User: What surface of the target, a DUF86 domain-containing protein, does this minibinder cover?

Target: MKRNYLLYLDDILKSIQKIETFTAGYDFERFKTDDKTVSACVRELEVIGEATKQIPDEIASKYLQIPWSLMAKMRDKLIHWYFEIDEEIVWKVITEQFPTLKMQIEVMKKELIEDKS

Starting binder: SSAETAVPGKPFLELLYRTLVRKKGPSKEDIEELIEIAEEFLEEYEDELSEEDREMVEEIIEDLEKML

Folding the sequences together gives this model.
């Protein structure tokens, strides 16, 4: 599929938006005690990591400000390592990384579409 | 241009680190792999990392090495 990477960028954006919906109006204390929401957010982090692995290196290399390698490794390690989730760090990823990441991917998608014409 | 808020991947690296250290009995291979990931992060983002962020990642590596 020549342009299927745009669908994977959309998948990343959709998962970020789902997390924003899940945590709308939350503070950390509410997030920490809401096991269902924490689990749903972790699931979406795995989806983001999986979609990231599908982005061709030739495309990803044009947007090095996006931490592609760490995002992809996140999925593999979250599945592979037997662990309890650190709610504080998940919250930190959602609140500190995702606003910038969302904007960067939206810009990337817009630029890739415009370069076509 | 909020360049300082765009430190790439720092929270993701922190997530990986915290996830590993909360695991009961992480293997030597898991610890060594995360050290490699953190070292690659330092190299990849050498020019973008603040001194504070670099020190944080170096502390993560040091802590992981002590776990070996």
């Amino acid at each position: 599929m020549k342009r299927n990477y745009l669908l994977y960028l959309d998948d990343i954006l959709k998962s970020i938006q789902k997390i924003e919906t899940f945590t709308a109006g939350y503070d950390f204390e509410r997030f920490k005690t809401d096991d269902k929401t924490v689990s749903a957010c972790v699931r979406e982090l795995e989806v983001i990591g999986e979609a990231t692995k599908q982005i061709p290196d030739e495309i990803a290399s044009k947007y090095l400000q996006i931490p592609w390698s760490l995002m992809a490794k996140m999925r593999d390690k979250l599945i592979h390592w037997y662990f309890e989730i650190d709610e504080e760090i998940v919250w930190k990823v959602i609140t500190e990384q995702f606003p910038t990441l969302k904007m960067q991917i939206e810009v990337m998608k817009k630029e890739l579409i415009e370069d076509k014409s | 241009s909020s360049a300082e808020t765009a430190v790439p991947g720092k929270p993701f690296l922190e997530l990986l680190y915290r996830t590993l250290v909360r695991k009961k009995g992480p293997s030597k291979e898991d610890i060594e792999e995360l050290i490699e990931i953190a070292e690659e992060f330092l190299e990849e983002y050498e020019d973008e990392l603040s001194e504070e962020d670099r020190e944080m990642v170096e502390e993560i590596i040091e802590d992981l090495e002590k776990m070996l």

Expert: A mostly helical face, where the target's hydrophobic L70, M74, W81, I89 and V93 lie among charged residues such as K73, K77, D86 and K92. The binder's first helix makes most of the contacts, assisted by its second. All structures and binding changes here are computed, not measured.

Below, residues numbered 64 and up are the target's, and the rest are the binder's. Each mutant is compared with the parent sequence, the best design so far.

User: E14 pairs with K92, K23 rests on W81, and Y45 grazes P67. Is the E14R, K23H, Y45I mutant a weaker or stronger partner?

Expert: Apparently neither. Its placement is uncertain, but the similar prediction suggests that the salt bridge from E14 is dispensable.

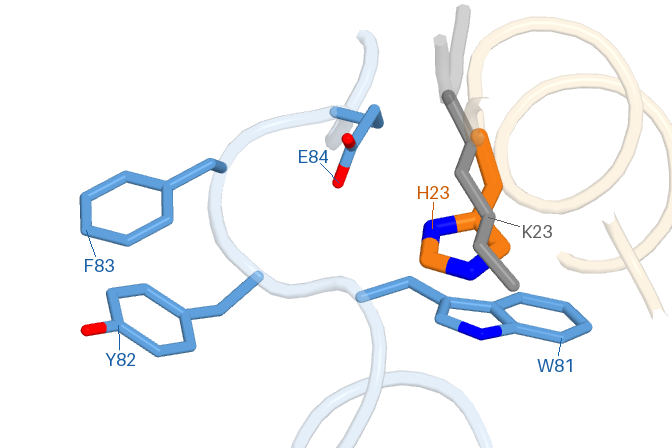
K23H beside the target's W81 and E84, with the old side chain gray, the new one orange and target residues blue. Only one of the repeated predictions is pictured each time, with dashes for its possible hydrogen bonds; the text follows the consensus of the predictions, so the two can differ.

User: V7 brushes Q97, G9's backbone hydrogen-bonds to it, E33 pairs with K77, and I37 touches K73. Would binding be better or worse after V7T, G9N, E33F and I37W?

Expert: Worse, the model predicts, with no reliable pose. Phenylalanine cannot keep the salt bridge, which may contribute.

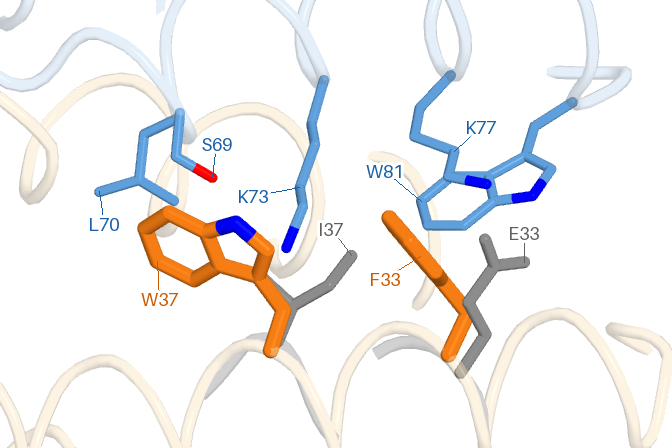
I37W and E33F near K73 and K77, overlaid on the parent's pose.

User: F12 and L15 pack against M74 and V93, E14 pairs with K92, and F41 touches L70. Do F12S, E14Y, L15A and F41L make the binder less sticky?

Expert: Yes, less sticky by prediction. The new contacts are unclear, but serine and alanine would probably leave the hydrophobic patch poorly covered.

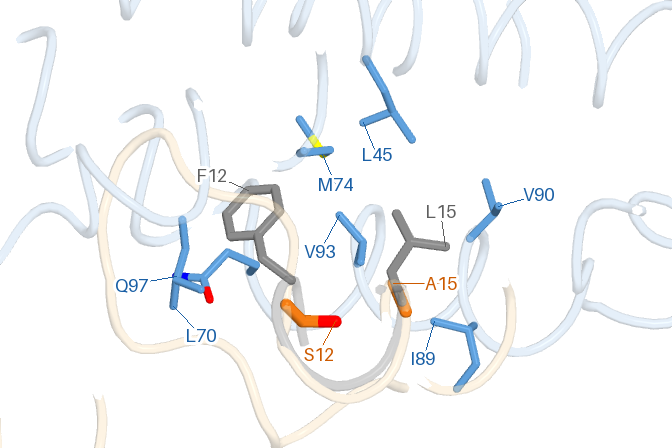
F12S and L15A near M74, I89 and V93, overlaid on the parent's pose.

User: A6 has no steady contact, while E33 pairs with K77. Is the A6T, E33D mutant stronger or weaker than the parent sequence?

Expert: It is predicted to be about on par. The pose is unsettled, though aspartate retains the charge that complements lysine.

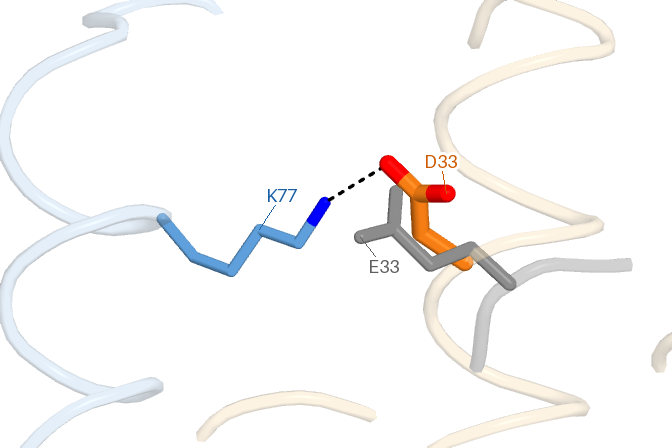
E33D beside K77.

User: F12 nestles among M71, M74, V93 and F98, and K23 touches W81. Do F12Q and K23T give a weaker or stronger partner?

Expert: Weaker, it appears. No dependable structure emerges, but a polar side chain again seems a poor match for the greasy surroundings of position 12.

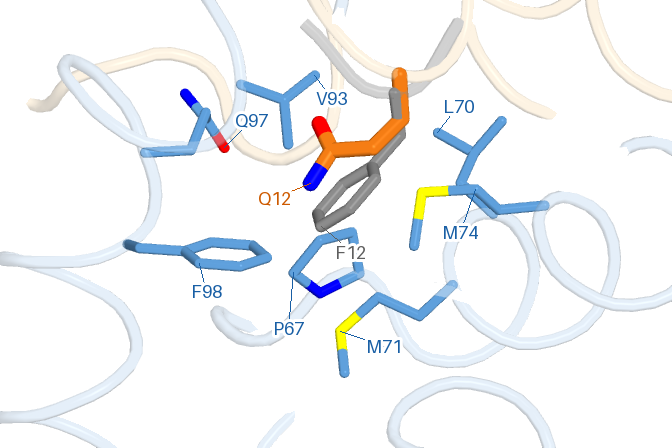
F12Q among M71, M74, V93 and F98.

User: L13 touches L70, K23 touches W81, L34 has no steady partner, and Y45 skims P67. Is binding better or worse after L13E, K23I, L34I and Y45H?

Expert: Worse, as modelled. A charge beside L70 could be costly, but without a trustworthy pose the cause stays open.

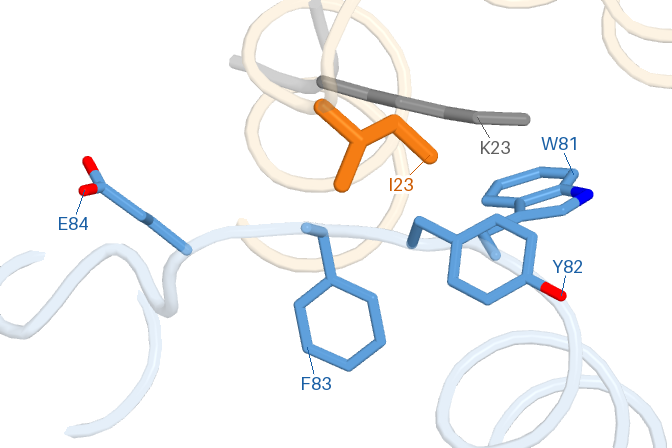
K23I near W81 and E84, overlaid on the parent's pose.

User: R18 forms salt bridges with D86 and E88, and D30 lies against W81. With R18Y and D30E, is the binder less sticky?

Expert: Yes, that is the prediction. The geometry is uncertain, but losing a positive charge beside those acids is a plausible reason.

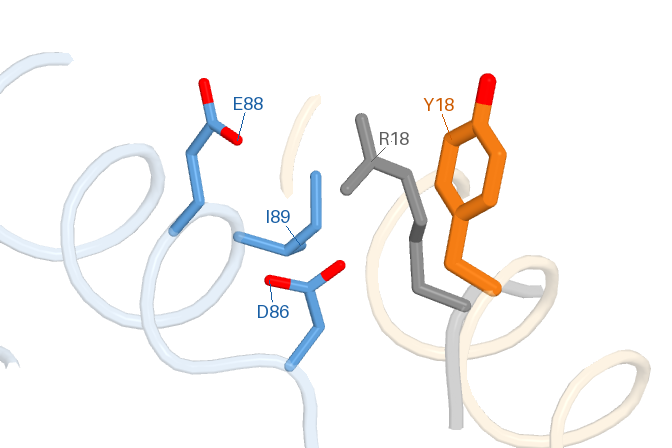
R18Y beside D86, E88 and I89.

User: A6 lacks a steady contact, P11 packs on V93 and Q97, and L16 and E33 meet K77. Is the A6G, P11R, L16I, E33R mutant stronger or weaker than its parent?

Expert: Weaker in the model, which cannot place it securely. Arginine at 33 may repel K77, although any of these mutations could contribute.

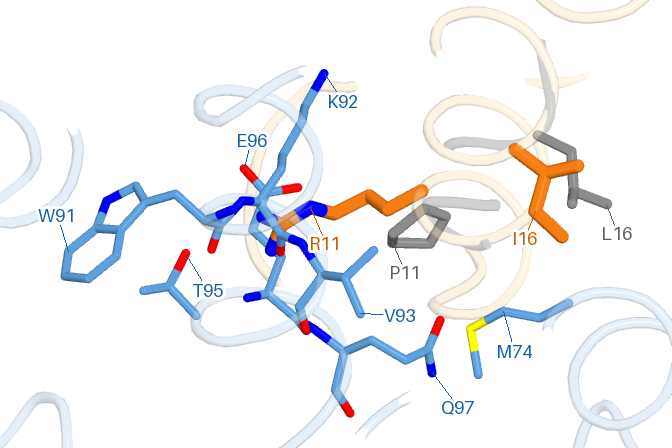
L16I and P11R near M74, V93 and Q97, overlaid on the parent's pose.

User: E14 pairs with K92, R18 pairs with D86 and E88, and F41 touches L70. Do E14R, R18K and F41Y make a weaker or stronger partner?

Expert: Apparently neither. The contacts are unresolved, but lysine keeps position 18 positive and tyrosine keeps 41 aromatic, perhaps explaining the similar prediction.

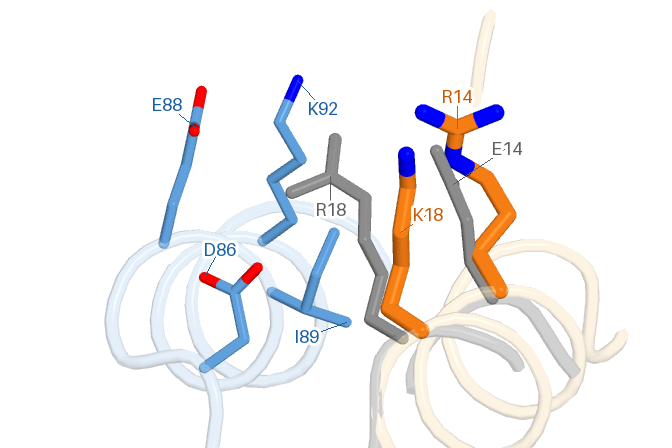
R18K and E14R near D86, E88 and K92.

User: P8 sits against Q65 and P67, and K23 against W81. Would it bind better or worse after P8A and K23M?

Expert: Neither, it is expected to be similar. The pose is doubtful, but neither original side chain seems essential.

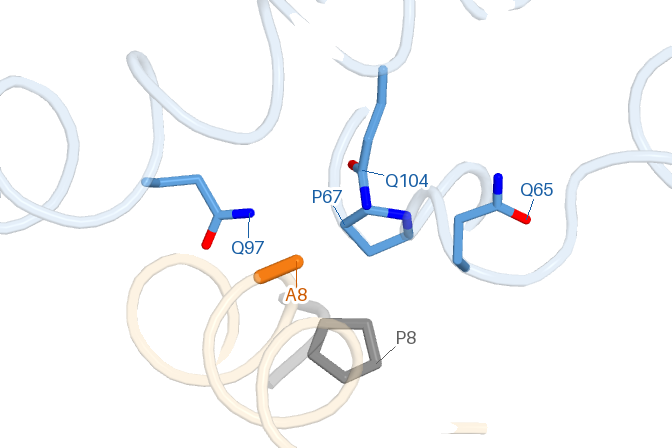
P8A near Q65, P67 and Q97.

User: L20 touches W81 and F41 touches L70, while R22 pairs with D86 and E87 and hydrogen-bonds to I85's backbone. Do L20K, R22L and F41L make it less sticky?

Expert: Yes, according to the prediction. Its position is unclear, but leucine can make none of R22's polar bonds, a likely cost.

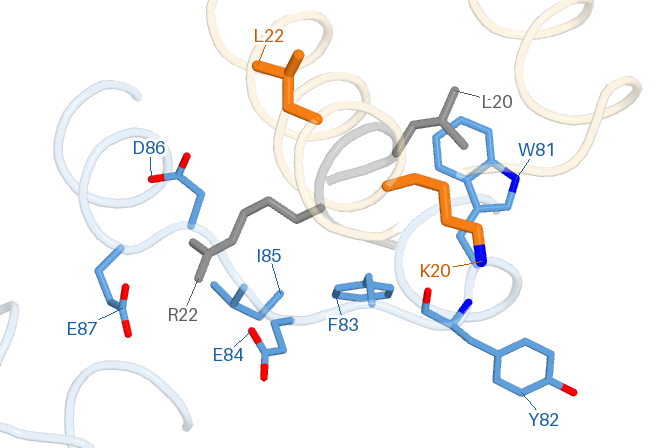
R22L and L20K near W81, I85 and D86, overlaid on the parent's pose.

User: G9 bonds to Q97, L20 and K23 touch W81, and R22 pairs with D86 and E87. Is the G9V, L20W, R22Y, K23W mutant stronger or weaker?

Expert: Predicted weaker, with no convincing pose. R22's charge is gone again, and the tryptophans may crowd W81.

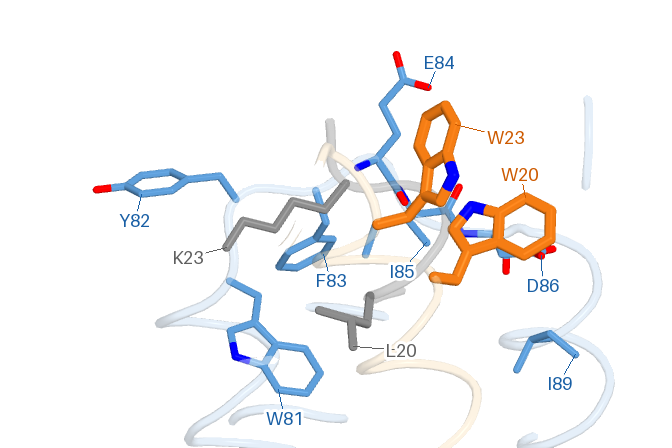
K23W and L20W near W81 and Y82, overlaid on the parent's pose.

User: P11 touches V93 and Q97, F12 spans the patch around M74, L16 meets K77, and T19 meets W81. Do P11D, F12I, L16I and T19M give a weaker or stronger partner?

Expert: Stronger, it appears, and this becomes the parent sequence. D11 hydrogen-bonds to Q97, despite sitting near the like-charged E96. I12 packs on L70, M74 and V93, and I16 on K73 and M74. M19 reaches beyond W81 to K77, L78, E84 and I85. Nearby, E33 gains a salt bridge to K73, while R22 loses its link to E87.

Methionine's long, flexible chain may fill space that threonine leaves empty, though no mutation is isolated. Position 12 seems to need hydrophobicity more than a ring.

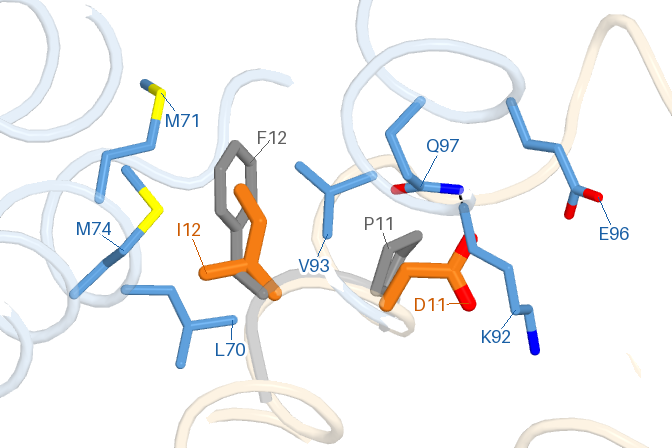
F12I and P11D near L70, M74, V93 and Q97.

User: In this parent, P8 touches Q65 and P67, K23 touches W81 and E84, and E33 pairs with K73 and K77. Is binding better or worse after P8M, K23L and E33D?

Expert: Far better by prediction, so all of them carry forward. M8 extends across P67, Q97, T100 and L101, L23 lies on W81, and D33 keeps only the K77 bridge. T5 now hydrogen-bonds to Q65's backbone, while G9 loses its bond to Q97 and D11 leaves I89 and V93.

Since the earlier mutants with P8A or E33D look neutral, methionine's reach is an attractive explanation, but L23 may share the credit.

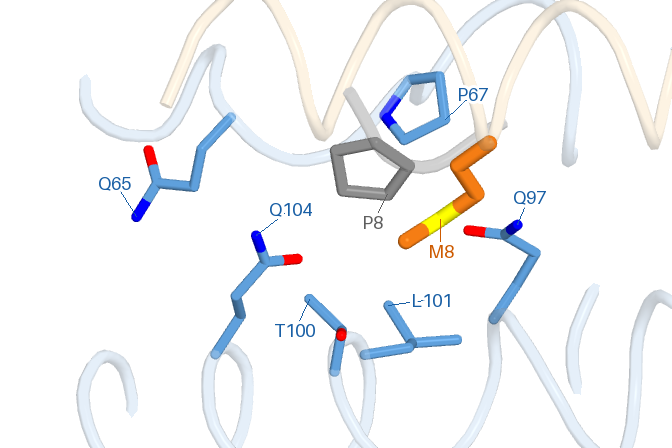
P8M near P67, Q97, T100 and L101.

User: T5 now lies on Q65 and P67, and L34 has no steady contact. Do T5A and L34V make it less sticky?

Expert: No, it is predicted to become stickier, and is the new parent. A5 makes a backbone-to-backbone hydrogen bond with Q65 and also packs on I66, while V34 meets W81. E4 gains a hydrogen bond to Q104 and M8 adds M71 and F98, though L13 leaves L70. The smaller side chains may let the binder settle closer, but their effects cannot be separated.

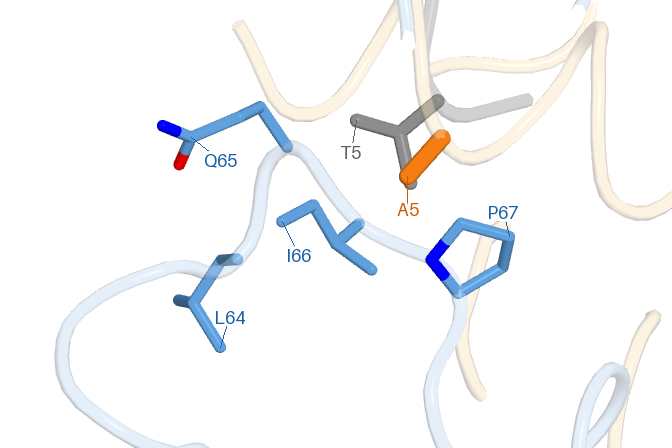
T5A beside Q65, I66 and P67.

User: S2 grazes L64 and Q65, and L20 packs on W81. Is the S2N, L20V mutant stronger or weaker than the parent sequence?

Expert: Neither, about on par in the model, so the parent stays. N2 remains peripheral and V20 still touches W81, suggesting that a smaller aliphatic side chain suffices there.

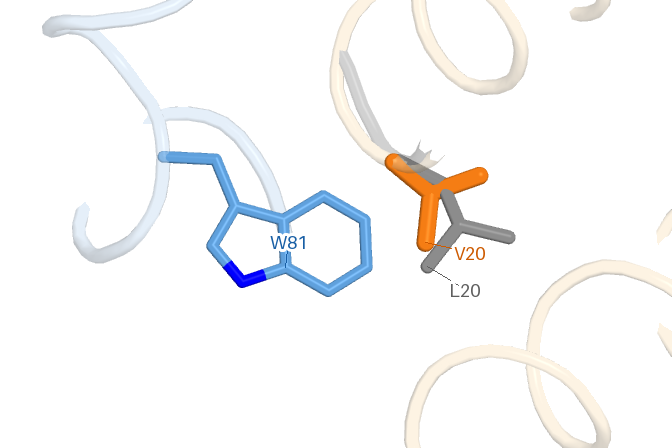
L20V beside W81.

User: Which design is best overall, and what does this target want?

Expert: The one carrying T5A, P8M, P11D, F12I, L16I, T19M, K23L, E33D and L34V. It is predicted to bind far better than the start, with a confidently modelled interface.

Final binder: SSAEAAVMGKDILELIYRMLVRLKGPSKEDIEDVIEIAEEFLEEYEDELSEEDREMVEEIIEDLEKML

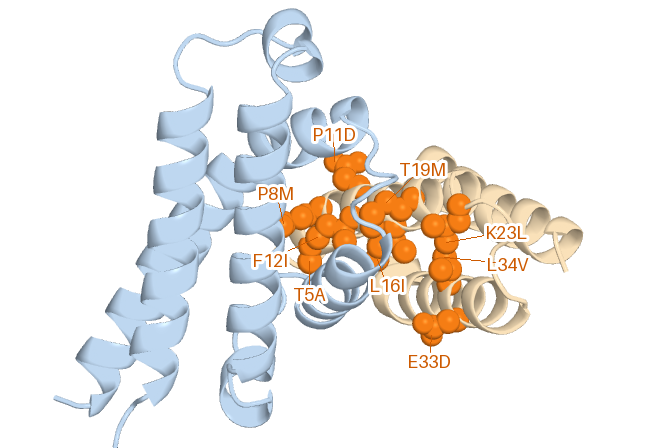
The final complex, with the target pale blue, the binder pale orange and side chains that differ from the start as orange spheres.

The predictions favor a hydrophobic stripe along the binder's first helix: M8 reaching toward F98 and L101, I12, L15 and I16 covering M74, and M19 against L78 and I85. Aliphatic residues at 20, 23 and 34 surround W81, an aromatic at 41 meets L70, and a small residue at 5 fits against the Q65 loop.

Around that stripe they favor complementary charges: positive at 18 and 22 for D86 and its acidic neighbors, negative at 33 for K77, and aspartate at 11, which ends up bonded to both K92 and Q97.

They disfavor mutants with polar residues at 12, alanine at 15, tryptophans crowded around W81, or lost charges at 18, 22 and 33. Those warnings are tentative, since each comes from combined mutations with uncertain poses.